# Reading a minibinder's interface with a DUF3168 protein

The target was a DUF3168 domain-containing protein.

Target sequence: MADGPATLLQAALIAALRADPEVAALATGGVYDEPQEHVAFPYVHLGRLDGAALRIGCHTDDDIAFSFECQSQTAAGREQVVALAHAVRVALDGVEVALPGLTLDWCDYLTTVVSRSRDGEIYTAVVAFEASLGVAA

Starting binder: SWTLIAKKKVKDLTIEVSSKGDELRFQLFDKNGKLLKIKKVLKSDFDPKMARRIAYALKRAMKPYAGIKVKKLIFKFDKKSNSMNIYVN

Predicted starting complex, target first:
């Protein structure tokens, strides 16, 4: 499978979260692009990373929007997902990741939105970022 | 075509800023004219936050070059005059 820029960025961001001590300590269920059916709470997974909108052209607009979603059980309290979301924010805001042939030129935290599932059993915190990719020199 | 509106030499490296219509283009060149980094932005999106982002990208691209330690890189764009000032310290 050929790895496009979006796939490379996704892998690097997930690896950065897995390597972060606070995220690793809080997300005992792990960090995923697509979680499996029986993943343990709390966990983090990739939310938005629009591959169709991701343009990596040398010398063109390359703005990217992405998010990670933190999932926790409401029985553990709201503070659990809030703490995990903060750890994700700290891990990725301004992050510098190594990419083959590309650089993550900047990466800025935008927002966190916490919501509760309709059945009341899950908290979700969506942590959103804005970033830019460029061709490595 | 792109019009050069600012140029700054930092030791062996050259920063060029050009304008075309409503776009700004930031380029970093090595001593041989090789393009090391390019960023493009709409003039309408070029606020102090975006200026800091572009400066950050260029400073990181300069790091591998021996003896170059740029503490401050500041871009100030005047939309009215279509002019750019580049400050390096």
């Amino acid at each position: 499978m050929a790895d496009g820029p979006a796939t490379l960025l996704q892998a690097a961001l997930i690896a950065a979260l897995r390597a972060d001590p606070e995220v690793a300590a809080l997300a005992t269920g792990g960090v995923y692009d697509e979680p499996q059916e029986h993943v343990a709470f709390p966990y983090v997974h990739l939310g938005r990373l629009d591959g169709a909108a991701l343009r990596i052209g040398c010398h063109t607009d390359d703005d990217i929007a992405f998010s990670f979603e933190c999932q926790s059980q409401t029985a553990a309290g709201r503070e659990q997902v809030v703490a995990l979301a903060h750890a994700v924010r700290v891990a990725l805001d301004g992050v510098e990741v190594a990419l083959p042939g590309l650089t993550l030129d900047w990466c800025d935290y935008l927002t966190t939105v916490v919501s509760r599932s309709r059945d009341g059993e899950i908290y979700t915190a969506v942590v959103a970022f804005e970033a830019s990719l460029g061709v490595a020199a | 075509s792109w019009t050069l509106i600012a140029k700054k030499k930092v030791k062996d490296l050259t920063i060029e800023v050009s304008s075309k219509g409503d776009e700004l283009r930031f380029q970093l060149f090595d001593k041989n004219g090789k393009l090391l980094k390019i960023k493009k932005v709409l003039k309408s999106d070029f606020d102090p936050k975006m200026a800091r982002r572009i400066a950050y990208a260029l400073k990181r691209a300069m790091k591998p070059y021996a003896g170059i330690k740029v503490k401050k890189l500041i871009f100030k764009f005047d939309k009215k005059s279509n002019s750019m000032n580049i400050y390096v310290n």

All structures and binding effects described here were computed, and none was measured.

## Around the target's Asp105

The first trial put Lys37His + Met50Phe + Arg60Tyr into the starting binder, our initial reference. Lys37, on the binder's fourth strand, had engaged the target's Thr103 and Asp105. On the binder's helix, Met50 had touched target Trp106, while Arg60 had paired with Glu96 and hydrogen-bonded to the backbone of Leu104 and Asp105. The edits were predicted to be very harmful. No reliable binding arrangement emerged, perhaps because positive charges had been withdrawn from an acidic surface.

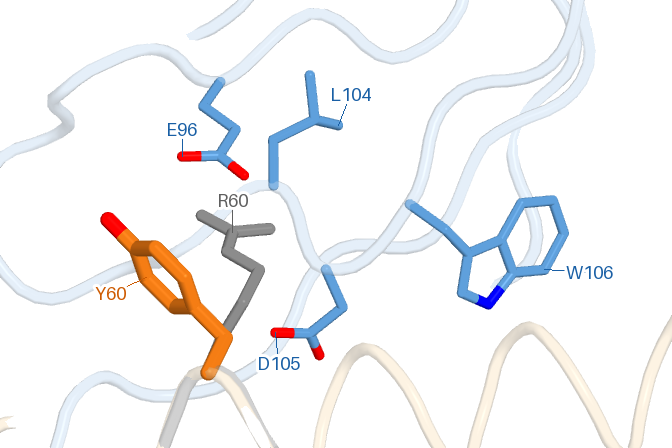
Arg60Tyr laid onto the reference pose near Glu96, Leu104, Asp105 and Trp106, with the old side chain gray, the new one orange and target residues blue. Dashes in these pictures mark polar contacts in a single prediction; a bond that most other predictions lack is treated as absent in the text.

## The binder's fourth strand and its neighbors

Next came Lys40Glu + Phe46Met. Lys40 had grazed the target's His59 and Thr60; Phe46, in a loop, had no lasting contact. This pair was predicted to destabilize the complex. Glu40 only brushed Gly57, Cys58 and Thr60. Although the helix gained contacts, binder Lys39 lost its hydrogen bonds to target Ser132 and Leu133, which may have cost more.

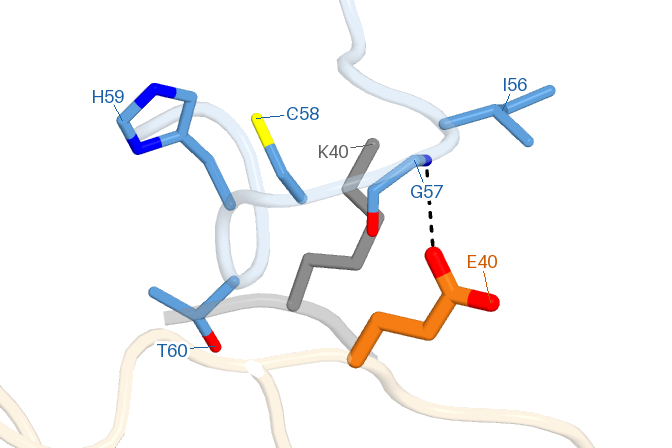
Lys40Glu beside the target's Gly57, Cys58, His59 and Thr60.

What about Leu35Val + Lys39Arg? Loop residue Leu35 had made no steady contact, whereas Lys39 had formed a salt bridge with target Asp105 and hydrogen bonds to Ser132 and the Leu133 backbone. The change was predicted to be harmful. Val35 skimmed Ala137. Arg39 kept Asp105 and Ser132 and reached Asp62 and Trp106, but lost Leu133. Charge was preserved, so the bulkier tip may have fitted less well.

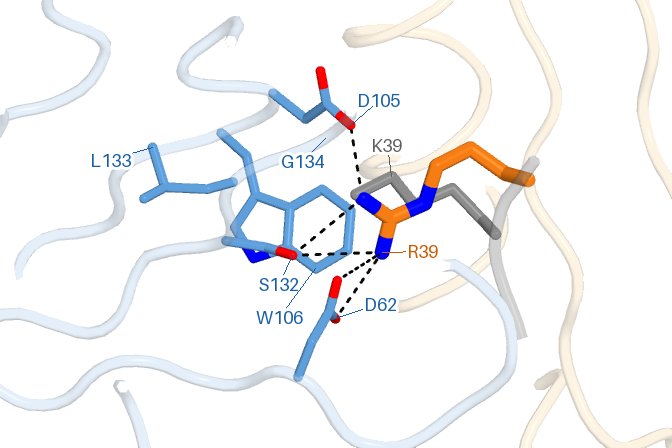
Lys39Arg among the target's Asp62, Asp105, Trp106, Ser132 and Leu133.

Trial 4 combined Leu36Tyr + Ile38Gln + Tyr56Asn. On the strand, Leu36 had just reached target Ala137 and Ile38 had no stable partner; on the helix, Tyr56 had hydrogen-bonded to Glu96 and rested against Trp106. Together the edits were predicted to destabilize the complex. None of the new residues held a contact, and binder Arg60 let go of Leu104. Asparagine may have been too short to reach Trp106.

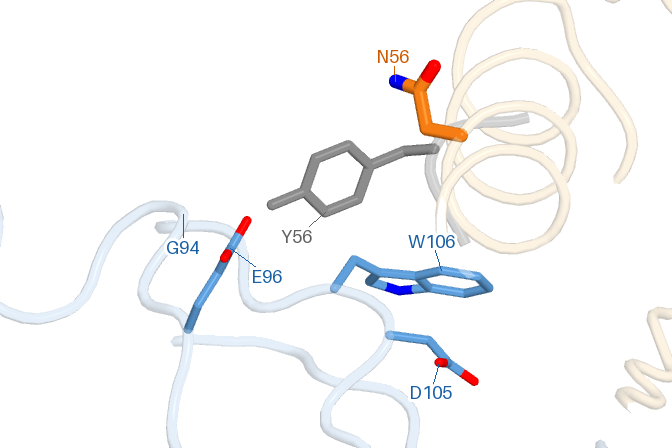
Tyr56Asn near the target's Glu96, Asp105 and Trp106.

## The helix arginines

Arg53Gln + Arg60Ile altered the helix alone. Arg53 had lain against target Trp106 while pairing with Asp108 and Glu130, and Arg60 had held Glu96 and nearby backbone. The result was predicted to be severely destabilizing. The binder found no dependable pose, plausibly because neutral side chains cannot replace arginine's salt bridges.

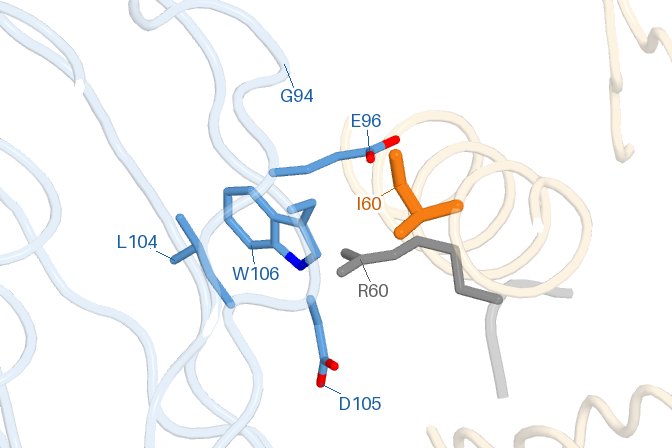
Arg60Ile near the target's Glu96, Leu104 and Asp105.

## The margins of the interface

Val41Ala + Leu42Tyr changed strand residues that had no regular contact with the target. These edits were predicted to be helpful, and the variant became the reference. Neither new side chain made steady contact, but binder Lys39 gained a salt bridge to target Asp61, while Met50 left Trp106. The benefit may have been indirect, through how the strand sat.

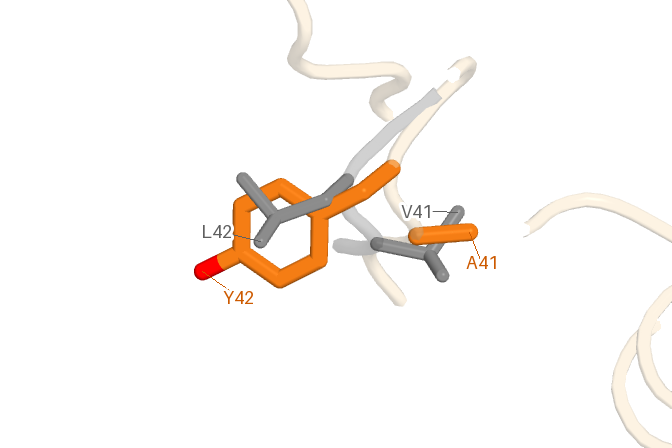
Val41Ala + Leu42Tyr, with no target residue close enough to draw.

Trial 7 introduced Glu23Ile + Pro64Gln, on the third strand and the helix, where neither old residue had engaged the target. The pair was predicted to be harmless, with no real gain, so the reference stayed. Gln64 grazed target Thr103. Binder Tyr65 picked up Ala137, while Leu36 lost it and Ile38 lost Thr60, an exchange that may have roughly balanced.

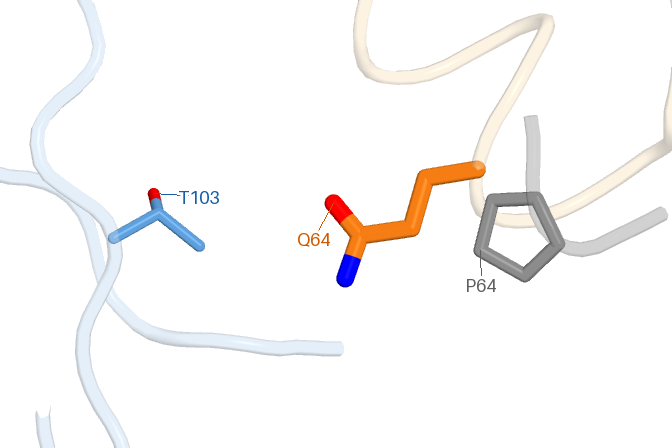
Pro64Gln beside the target's Thr103.

## The strand's lysines and the helix facing Glu96

With Ile38His + Lys39Tyr we returned to the fourth strand. Ile38 had leaned on target Thr60, and Lys39 had bridged Asp61 and Asp105 while bonding to Ser132 and Leu133. The edits were predicted to destabilize the complex greatly. The binder shifted, His38 held no contact, and Tyr39 turned to Trp106. An uncharged ring probably could not stand in for lysine between aspartates.

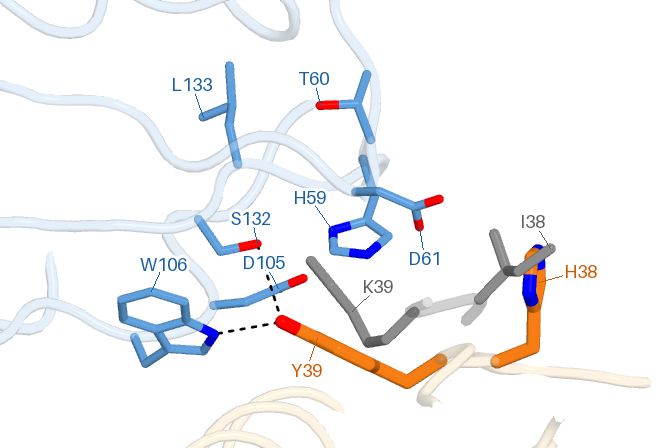
Ile38His + Lys39Tyr near the target's Thr60, Asp61, Asp105 and Trp106.

Leu36Ile + Lys37Arg followed. Leu36 had touched target Ala137, and Lys37 had formed a salt bridge with Asp105. Chemically modest as they were, these edits were predicted to be highly harmful. The model could not place the binder with confidence, leaving no contacts to explain why. Side-chain shape may have mattered as well as charge.

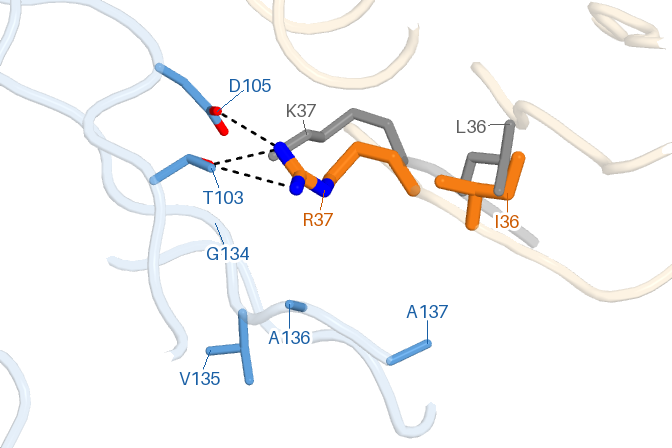
Leu36Ile + Lys37Arg near the target's Thr103, Asp105 and Ala137.

In trial 10, Leu36Asp + Arg60Phe replaced the leucine against target Ala137 and the arginine holding Glu96 and the Leu104 and Asp105 backbone. A large destabilization of the complex was predicted. No convincing pose remained. Phenylalanine cannot donate arginine's hydrogen bonds, and the added aspartate may have been unwelcome near an acidic target.

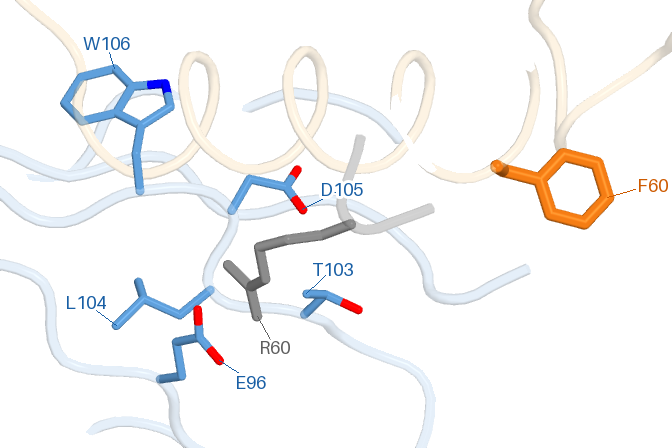
Arg60Phe overlaid on the reference pose near the target's Glu96, Leu104 and Asp105.

Then came Lys37Arg + Arg60Gln, at binder residues that had paired with target Asp105 and Glu96, respectively. This combination was predicted to be very harmful too. Again the binder had no trustworthy placement. Glutamine can donate hydrogen bonds but lacks arginine's charge and reach; still, Lys37Arg had also appeared in trial 9, so either edit could have been responsible.

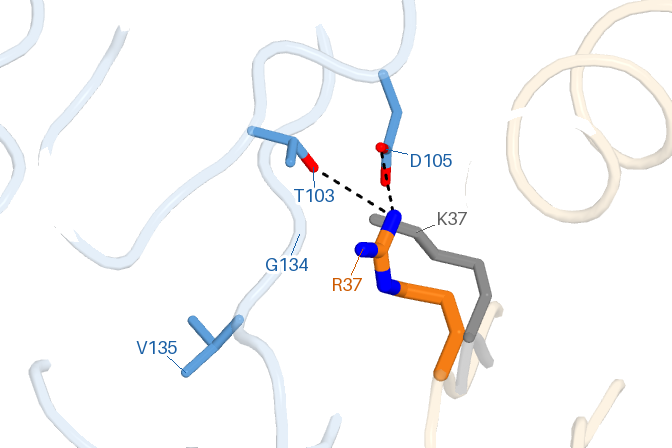
Lys37Arg near the target's Thr103 and Asp105.

Trial 12 made Tyr56Glu + Pro64Gln on the helix. Tyr56 had hydrogen-bonded to target Glu96 and also touched Asp105 and Trp106; Pro64 had no steady partner. The pair was predicted to stabilize the complex and became the new reference. Glu56 stayed against Trp106, despite sitting near the like-charged Glu96, and Gln64 brushed Leu102 and Thr103. Binder Arg52 gained a salt bridge to target Asp108, Arg60 reached the Gly94 backbone, and Leu35 took over Ala137 from Leu36, though the strand lost some other packing. The helix may have settled more favorably, with glutamate keeping a Trp106 contact that asparagine had lost. Neither edit was tested alone.

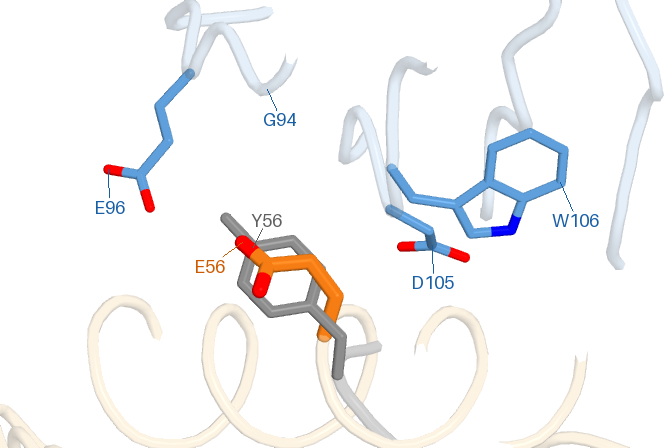
Tyr56Glu near the target's Glu96, Asp105 and Trp106.

## Toward Asp108 and Ala137

Leu36Tyr + Arg53Phe came next. Leu36 by now only skimmed target Ala137, while Arg53 still joined Trp106, Asp108 and Glu130. The edits were predicted to be strongly harmful, and no credible pose was found. Phenylalanine might pack against tryptophan but, like the glutamine tried earlier, could offer those acids no countercharge.

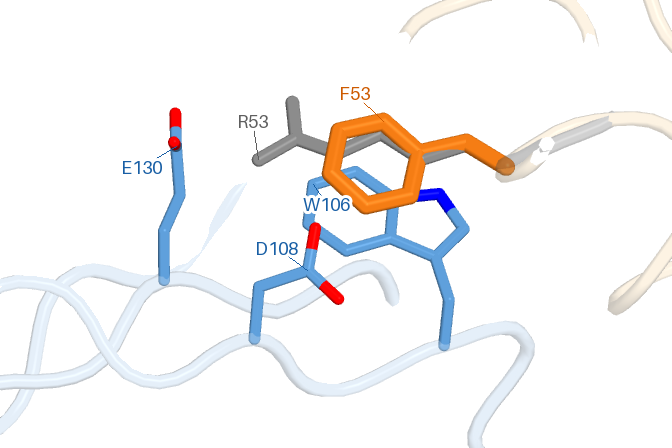
Arg53Phe laid onto the reference pose near the target's Trp106, Asp108 and Glu130.

Leu35Asn + Arg52Phe changed the loop residue resting on target Ala137 and the helix residue paired with Asp108. Here the complex was predicted to be much less stable. Asn35 kept Ala137, but Phe52 made no lasting contact and binder Glu56 slipped off Trp106. Losing the Asp108 salt bridge may have loosened that side of the helix.

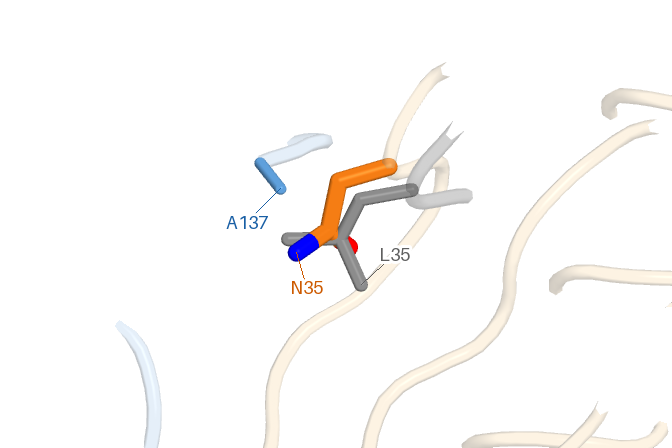
Leu35Asn beside the target's Ala137.

## The target's Cys58 loop and the binder's helix

Trial 15 brought Lys20Asp + Lys40Glu + Phe46Met, on the second strand, the fourth strand and a loop. None of the old residues held a steady contact in this reference. The set was predicted to be helpful and was carried forward. Glu40 formed backbone-to-backbone hydrogen bonds with target Cys58 and Thr60 and packed against Cys58 and His59, while Asp20 and Met46 stayed clear. Binder Ile38 and Lys39 also reached Cys58, and Glu23 bonded to His59, although Lys39 gave up Asp61 and Leu35 left Ala137. Closer pairing with this loop was a likely reason. Lys40Glu + Phe46Met had been predicted to be harmful in trial 2, so Lys20Asp or the edits adopted since then apparently changed their effect.

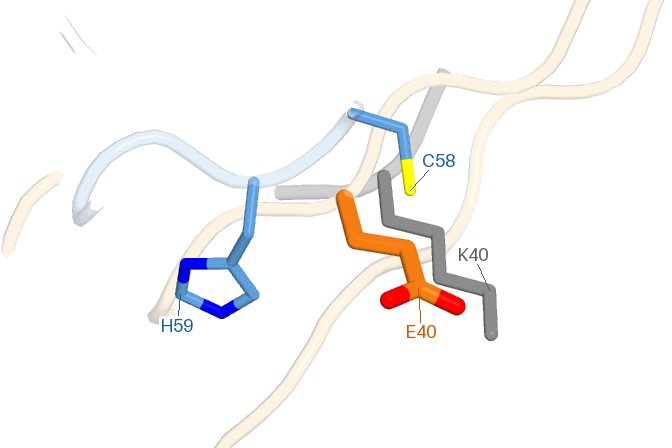
Lys40Glu beside the target's Cys58 and His59.

Trial 16 applied Arg52Gln + Arg60Phe. Arg52 had paired with target Asp108; Arg60 had bonded to the backbone of Gly94, Val95 and Leu104 and lain against Glu96 and Asp105. The pair was predicted to destabilize the complex severely. No reliable pose survived, consistent with every earlier replacement of either arginine.

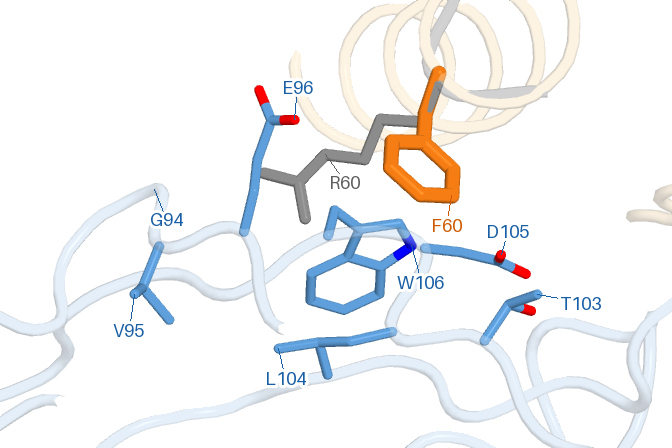
Arg52Gln's companion edit, Arg60Phe, overlaid on the reference pose near the target's Gly94, Val95, Glu96 and Leu104.

## What this target wants

The best design came from trial 15 and carried Lys20Asp + Lys40Glu + Val41Ala + Leu42Tyr + Phe46Met + Tyr56Glu + Pro64Gln. Its interface was modelled with confidence, and it was predicted to be far better than the start.

Final binder: SWTLIAKKKVKDLTIEVSSDGDELRFQLFDKNGKLLKIKEAYKSDMDPKMARRIAEALKRAMKQYAGIKVKKLIFKFDKKSNSMNIYVN

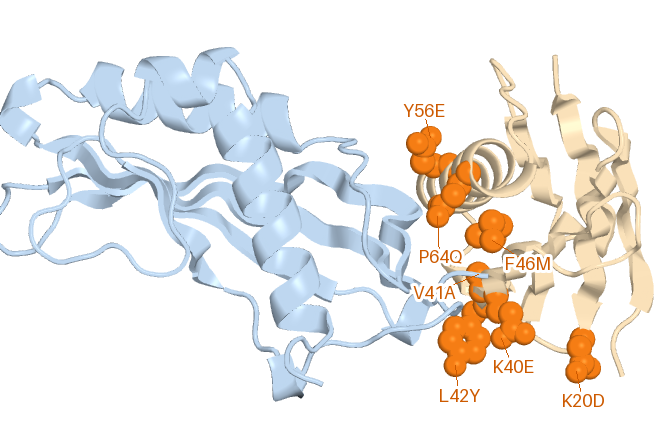
The final complex, with the target pale blue, the binder pale orange and side chains changed from the start as orange spheres.

The predictions favored long, positive side chains facing the target's acids and exposed backbone. On the binder's strand, that meant Lys37 and Lys39 at target Asp105, with hydrogen bonds to Thr103 and Ser132. On the helix, it meant Arg52 at Asp108, Arg53 at Trp106, Asp108 and Glu130, and Arg60 along the backbone of Gly94, Val95 and Leu104. Binder Lys63 added a salt bridge to Glu96.

Around that core, the predictions favored a side chain at binder position 56 long enough to reach Trp106, and close pairing of Glu40's backbone with target Cys58 and Thr60. In the final model, binder Tyr42 also met His59 and Asp61, and Tyr65 held Ala137.

They argued against neutral or aromatic replacements for the core lysines and arginines, and even against arginine at positions 37 and 39. Because edits always came in groups, these preferences remained inferences, best supported at position 60, where every variant tried was predicted to be very harmful.